# Reshaping a minibinder for a heme NO-binding domain

The target was a heme NO-binding domain-containing protein from Chloroflexota.

Target sequence: MTMYVAKLFEASSPEAQVTGQLISAMLNNFDDDIVNPLLVKHGLDKAESQEWCSYQSCLNVIKEIYEQLGEGADSSMVAFGKSSIQNTILPPEIKTIPDVLNMLKPMYHMNIRNVPEEEGYSVEKVTDNHYIVYHNSPNVDAGLYGFLWGIFARFKQPHEMFVVRQLDPNPKPEICRSAFEVKWGTSKEDVR

Starting binder: MFFPFFTKKTNEKILKAVSRHYDSGPPVEKNLMVLKVLLFNLERADGVTEEEIEDVKKLIKEAE

Predicted complex (target, then binder):
Amino acid sequence: MTMYVAKLFEASSPEAQVTGQLISAMLNNFDDDIVNPLLVKHGLDKAESQEWCSYQSCLNVIKEIYEQLGEGADSSMVAFGKSSIQNTILPPEIKTIPDVLNMLKPMYHMNIRNVPEEEGYSVEKVTDNHYIVYHNSPNVDAGLYGFLWGIFARFKQPHEMFVVRQLDPNPKPEICRSAFEVKWGTSKEDVR
Amino acid sequence: MFFPFFTKKTNEKILKAVSRHYDSGPPVEKNLMVLKVLLFNLERADGVTEEEIEDVKKLIKEAE
Repeated sequence: MTMYVAKLFEASSPEAQVTGQLISAMLNNFDDDIVNPLLVKHGLDKAESQEWCSYQSCLNVIKEIYEQLGEGADSSMVAFGKSSIQNTILPPEIKTIPDVLNMLKPMYHMNIRNVPEEEGYSVEKVTDNHYIVYHNSPNVDAGLYGFLWGIFARFKQPHEMFVVRQLDPNPKPEICRSAFEVKWGTSKEDVR
Repeated sequence: MFFPFFTKKTNEKILKAVSRHYDSGPPVEKNLMVLKVLLFNLERADGVTEEEIEDVKKLIKEAE
């Protein structure tokens, strides 16, 4: 069996679906004058509250937004990622950075269906304050970078330093498109 | 990144669709926290019945 490795803007199959929450996220993070015509173009103009939408159609819209933003595209995707975690409604027992990191993959599969089990974001704990995040989704890397940064912005203690780094080269190209490390703590050694 | 996480603006139809779709199979300990996130959002939404909330509470109990 060949492991599935995601490609940017390509759903794993035409049956892949995502909740209409994704369309709400686009409208909340990008100019309506950019988003709405693209929703019409791709048959998603009435899908905001729809339970399940074509993931490929949504990815096509995001691809066109990304292309229209030009040199500002990655910065906009970083902001999109930060907004995603900042606006998430979480119960009070979700308190720590590992609590959120360990939810990345199951939360992906809660909102996206008909995709391989290995699709999404998985984590490896290196130490209590050092994790590797494996990116195996069709989403832009800059969005994941922003999301990880936003986790720290929301959940770190005031005195903690942190780093979010994309690993280059990718340490596990056979299972994911890209990988990030996150480190945090109270000393320079913790974030070296 | 593209996590369609639940917000104050999440439509209750979407929350209910996720609830019905959610696979309660193994491994349940990682699913437990996600079920708790879903329950928290269902309890805050308008238009969700007590029966719909109780269904998720049963899934949580099964996952514990």

All structures and changes in binding described here were predicted, and none was measured.

(1) The first design combined P4R and K8M. The binder's loop residue Pro4 had rested against target Gln21 and Asn111, with a backbone hydrogen bond to the latter, while Lys8 grazed target Ile89. By the model, the result was far less likely to bind. No reliable pose emerged, possibly because arginine was too bulky for that spot.

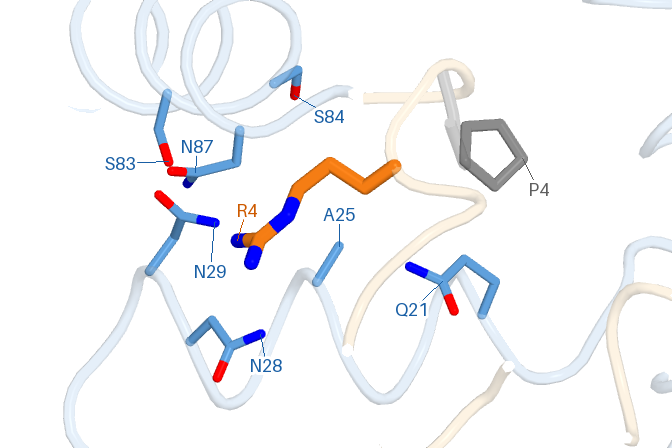
P4R laid onto the earlier pose, with the old side chain gray, the new one orange, and target residues including Gln21, Ala25 and Ser84 blue. Here and below, any dashes link polar atoms that lie close in one sampled model; some don't hold up in repeat predictions, and the text doesn't count them.

(2) K8G and R44H replaced two binder residues beside target Ile89: the lightly touching lysine and the more closely packed arginine of helix 2. The pair was expected to hurt greatly. Glycine still brushed Ile89, but histidine made no lasting contact. Lost packing or a floppier loop may have been responsible.

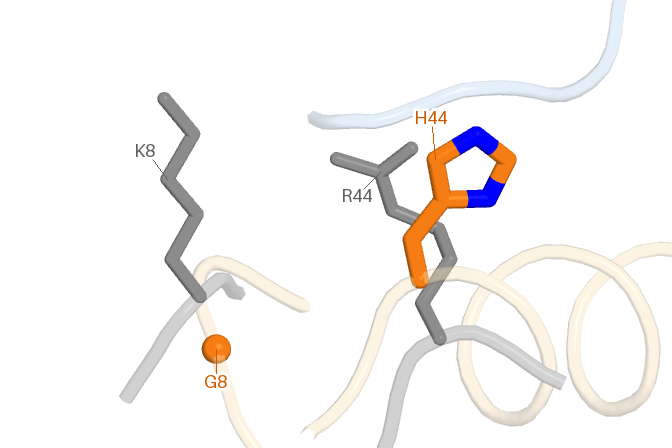
K8G and R44H, with the old binder laid onto the new pose and no target residue near enough to draw.

(3) P4N changed the proline beside target Gln21 and Asn111, and K36N changed a helix 2 lysine that skimmed target Pro91 and Glu93. Predicted binding was about the same, so the starting binder stayed. Binder Asn4 kept the backbone bond to Asn111 and met target Met107 and Tyr108, suggesting that the proline ring was dispensable.

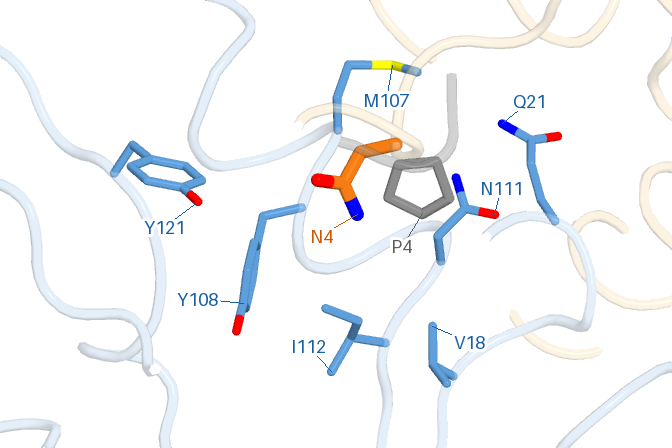
P4N among target Gln21, Met107, Tyr108 and Asn111.

(4) Next came F3M and K13D. Binder Phe3 had packed against target Tyr121 and Phe147, while Lys13, in helix 1, just reached target Ser49 and Glu51. This design was predicted to bind much worse and could not be placed confidently. Losing aromatic packing could explain that, as could putting a negative charge near Glu51.

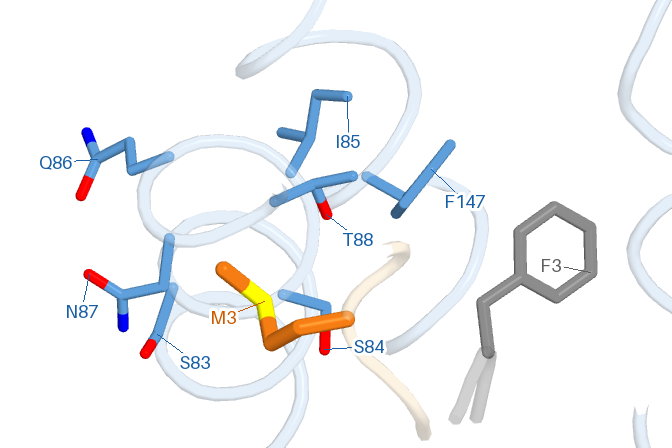
F3M laid onto the earlier pose, near target Ser84, Thr88 and Phe147.

(5) R20K, in helix 1, and P26K, in the loop between the helices, replaced residues with no stable hold on the target. Together they were expected to help, and this became the best design so far. Neither lysine made a steady contact either, so the contacts did not explain the gain.

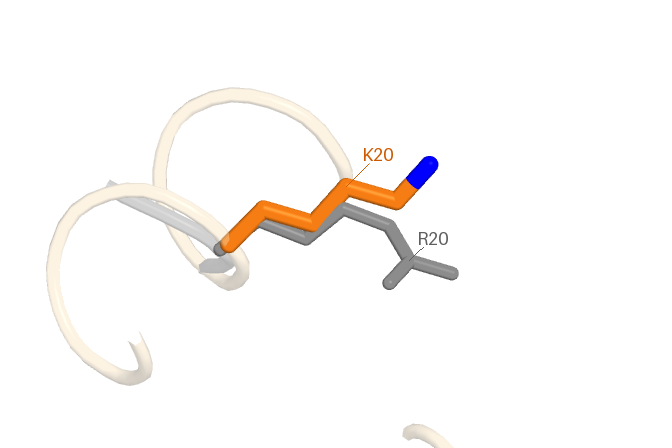
R20K, with no target residue near enough to draw.

(6) H21S and E29Y were added to that new design. Binder His21, in helix 1, had leaned on target Trp52 and Arg113, whereas loop residue Glu29 had no regular partner. The model rated binding less likely. The tyrosine packed against target His109 and Met110 and hydrogen-bonded to the His109 backbone, but serine scarcely reached the histidine's partners, a loss that perhaps outweighed those gains.

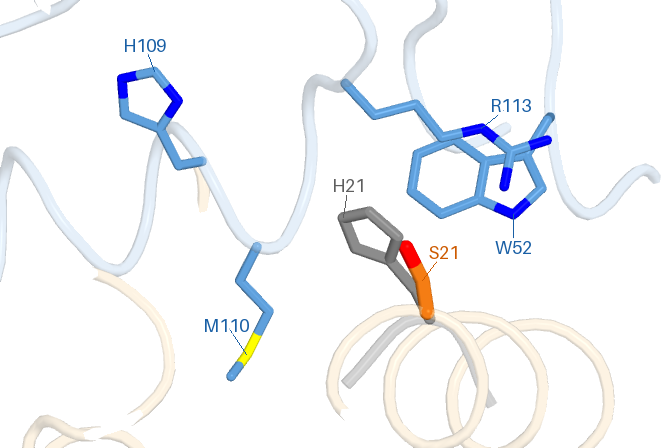
H21S beside target Trp52, His109, Met110 and Arg113.

(7) K8E and K13F replaced lysines that lightly touched target Ile89 and Glu51, respectively. The design was predicted to bind worse, although both new residues packed more closely against those partners. Removing positive charge near an acidic residue such as Glu51 may have cost more than the packing returned.

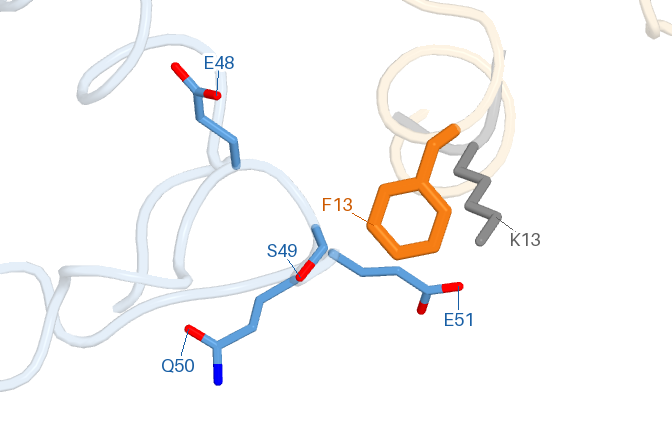
K13F near target Glu48, Ser49, Gln50 and Glu51.

(8) K13F, near target Glu51, was then paired with F40Y. Binder Phe40, in helix 2, had lain along target Ile89, Leu90, Pro91 and Pro92. The replacements were expected to hurt. Tyrosine kept those contacts, while the new phenylalanine only grazed target Ser49 and Glu51. Suspicion fell on K13F, shared with the previous design, though it was never tested alone.

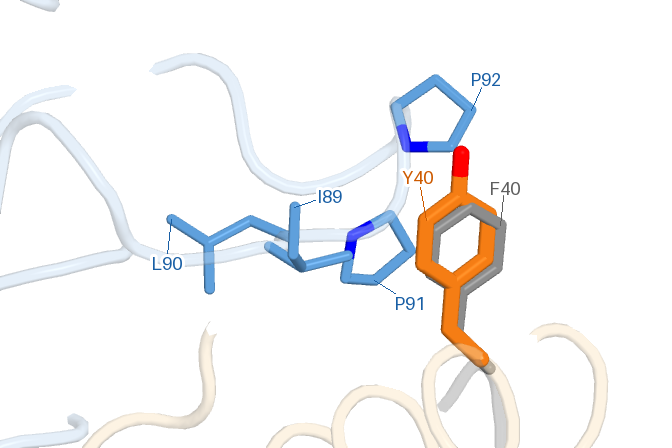
F40Y against target Ile89, Leu90, Pro91 and Pro92.

(9) V18I enlarged a helix 1 valine resting on target Met110, and E29Y replaced the unengaged loop glutamate. Predicted binding was worse than for the best design so far. Isoleucine kept Met110 and added target Thr19, and tyrosine met target His109. These extra contacts left the decline unexplained.

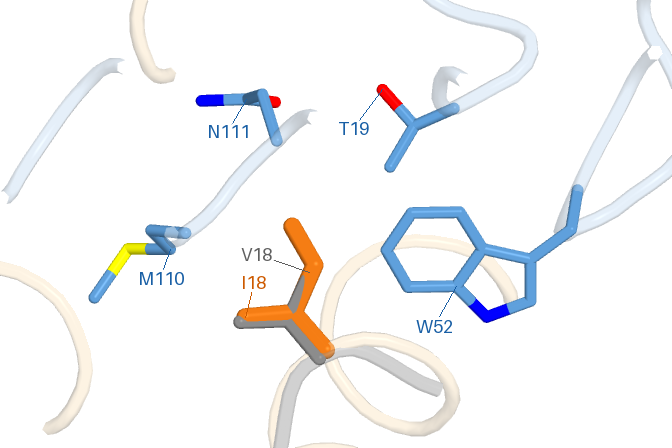
V18I among target Thr19, Trp52, Met110 and Asn111.

(10) M1A came with K36F. Binder Met1 had formed a backbone hydrogen bond to target Tyr121, and Lys36 had brushed target Pro91 and Glu93. Binding became far less likely, by the model, with no dependable pose. Trimming the methionine may have removed a hydrophobic anchor, though the new phenylalanine could also have contributed.

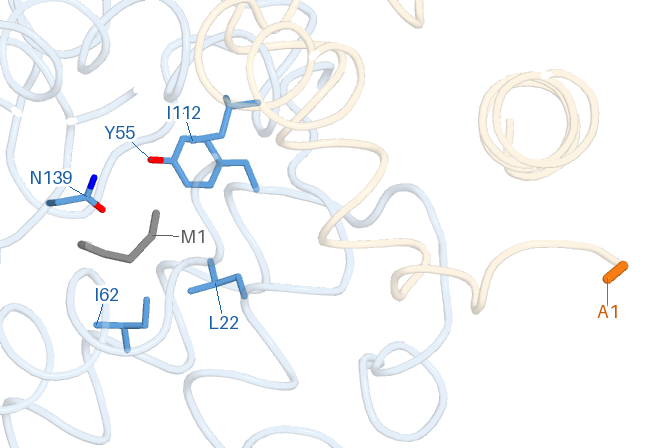
M1A laid onto the earlier pose, near target Leu22, Ile62 and Asn139.

(11) I14L and A17G both altered helix 1, where Ile14 had covered target Thr19 and Gly20, and Ala17 had met target Glu51 and Trp52. They were expected to hurt badly, and the binder's placement became uncertain. Glycine tends to destabilize helices, and leucine's different branching may have fitted poorly.

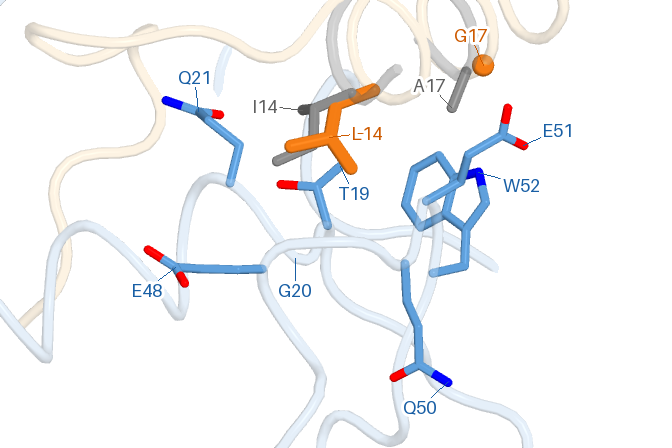
I14L and A17G near target Thr19, Gly20, Glu51 and Trp52.

(12) V18I and F40H changed the valine on target Met110 and the ring along target Ile89 to Pro92. Much worse binding was predicted, without a trustworthy pose. Histidine, smaller and more polar than phenylalanine, plausibly suited that nonpolar stretch poorly, although V18I had also appeared in an earlier setback.

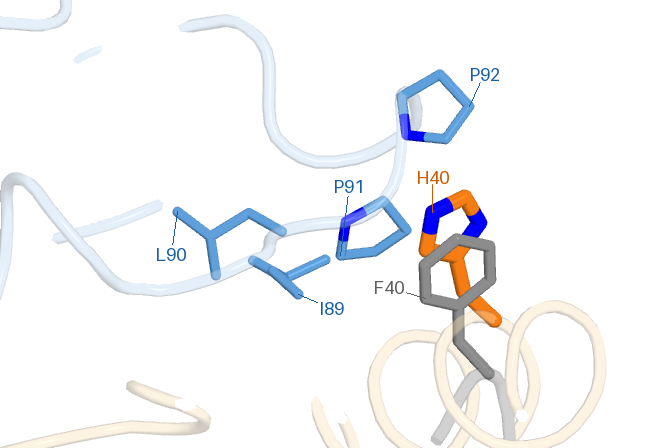
F40H beside target Ile89, Leu90, Pro91 and Pro92.

(13) P4L was combined with R44F. In the best design so far, Pro4 sat against target Ala25 and Ser84, and Arg44 only skimmed target Ile89. The model found this design far less likely to bind and gave it no settled position. As with arginine, a large side chain at binder position 4 may have crowded the loop.

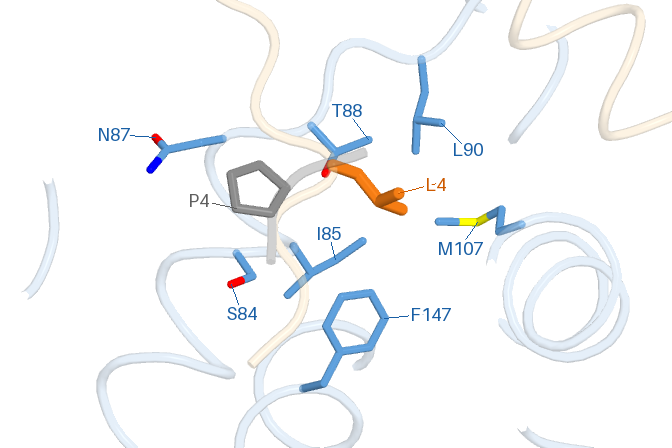
P4L laid onto the earlier pose, near target Ser84, Thr88 and Met107.

(14) P4G removed the proline on target Ala25 and Ser84, while P27L replaced a connecting-loop proline with no steady contact. This design was predicted to bind better, and both replacements were carried forward. Binder Gly4 made a backbone hydrogen bond to target Asn111, and Leu27 settled on target His109 and Met110. Glycine may have eased the opening loop into place while leucine added hydrophobic contact, but their effects could not be separated.

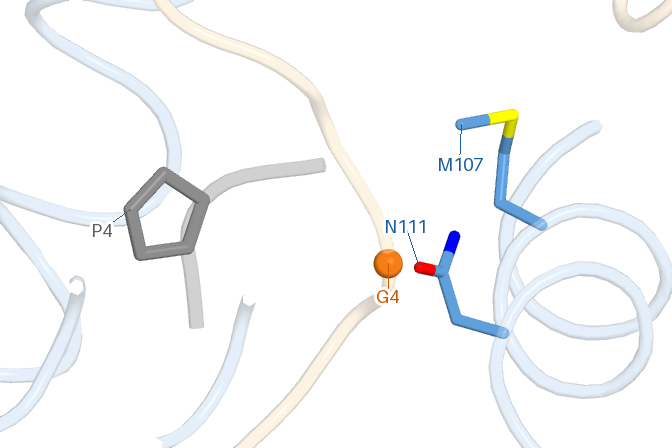
P4G near target Met107 and Asn111, with the old binder laid onto the new pose.

(15) V34A and F40Y followed in helix 2. Binder Val34 had touched target Met103, Pro106, Met107 and Met110, and Phe40 still lined target Ile89 to Pro92. The pair was expected to help, giving a new best design so far. Alanine retained only Met107, while tyrosine preserved the ring's contacts. A smaller residue may have let the helix sit more comfortably, though neither replacement was isolated.

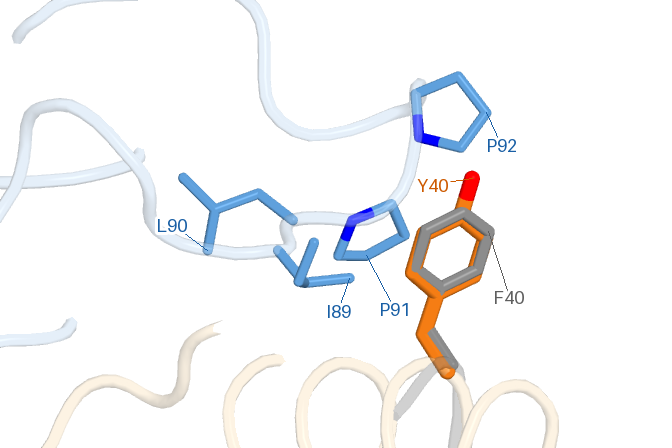
F40Y along target Ile89, Leu90, Pro91 and Pro92.

(16) F6L and T10N changed the opening loop. Binder Phe6 had packed against target Met107 and bonded backbone to backbone with target Ile89, while Thr10 hydrogen-bonded to target Gln21. Predicted binding was far worse. Leucine met target Ala25 instead, and asparagine merely brushed Gln21 and Ile89. Both hydrogen bonds were gone, which probably loosened the loop.

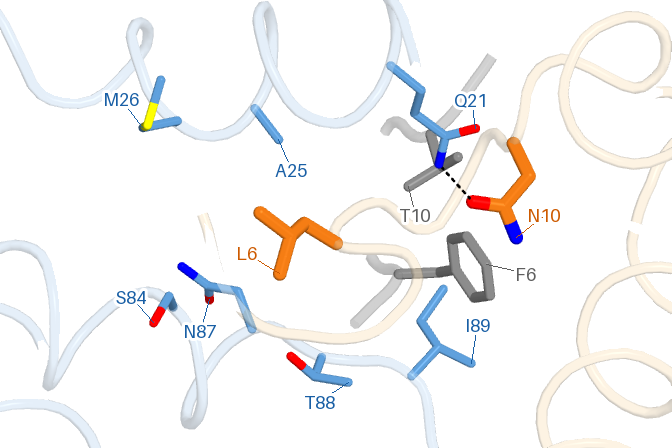
F6L and T10N near target Gln21, Ala25 and Ile89.

(17) K8E was paired with H21S. Binder Lys8 now rested on target Ile89, and His21 packed against target Trp52 and Met110 while hydrogen-bonding to the backbone of target His109. The design was less likely to bind, by the model. Glutamate kept the Ile89 contact, but serine only grazed target Trp52 and Arg113, again seeming too short to stand in for histidine.

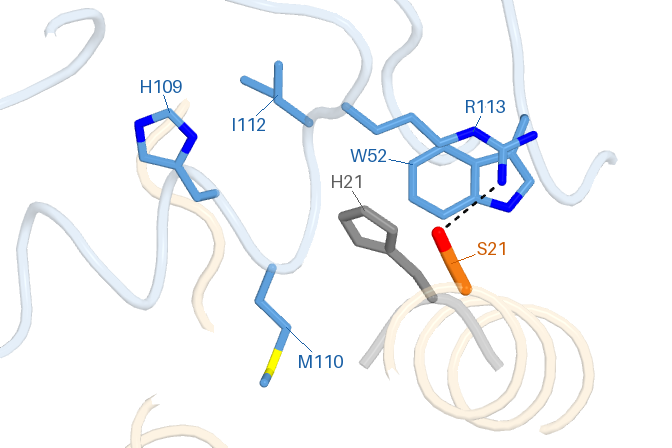
H21S near target Trp52, His109, Met110 and Arg113.

The best overall was design 15, carrying P4G, R20K, P26K, P27L, V34A and F40Y. It was predicted to bind far better than the starting binder, with a confidently modelled interface.

Final sequence: MFFGFFTKKTNEKILKAVSKHYDSGKLVEKNLMALKVLLYNLERADGVTEEEIEDVKKLIKEAE

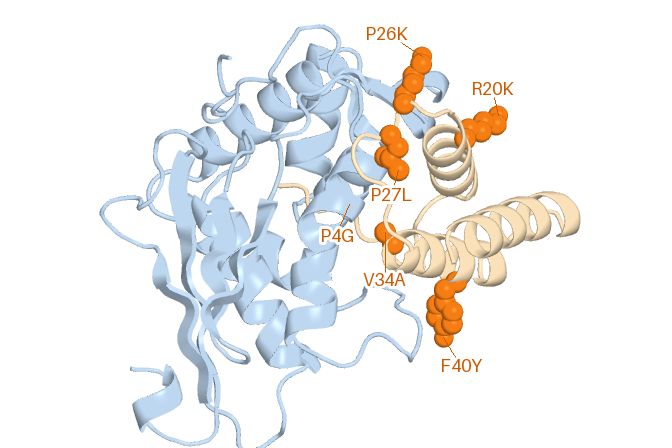
The final complex, with the target pale blue, the binder pale orange and the side chains that differ from the start as orange spheres.

The predictions favored a hydrophobic opening loop, with binder Met1, Phe2, Phe3, Phe5 and Phe6 against nonpolar target residues such as Leu22, Phe80, Met107 and Phe147. Hydrogen bonds to target Gln21, Ile89 and Asn111 held that loop, and binder position 4 did best as glycine.

Along helix 1, they favored keeping Ile14, Ala17, Val18 and His21, followed by a connecting-loop leucine at 27 to cover target His109 and Met110. Helix 2 did best with a small residue at 34 and an aromatic ring, phenylalanine or tyrosine, at 40 along target Ile89 to Pro92. Binder Met33 and Val37 added packing, and Asn41 a hydrogen bond.

The predictions argued against bulk at binder position 4, shorter side chains at 1 and 21, loss of the rings at 3 and 6, glycine at 17, histidine at 40, and replacing Lys8, Thr10, Lys13 or Arg44. Because every design changed two residues, each of these preferences remained an inference.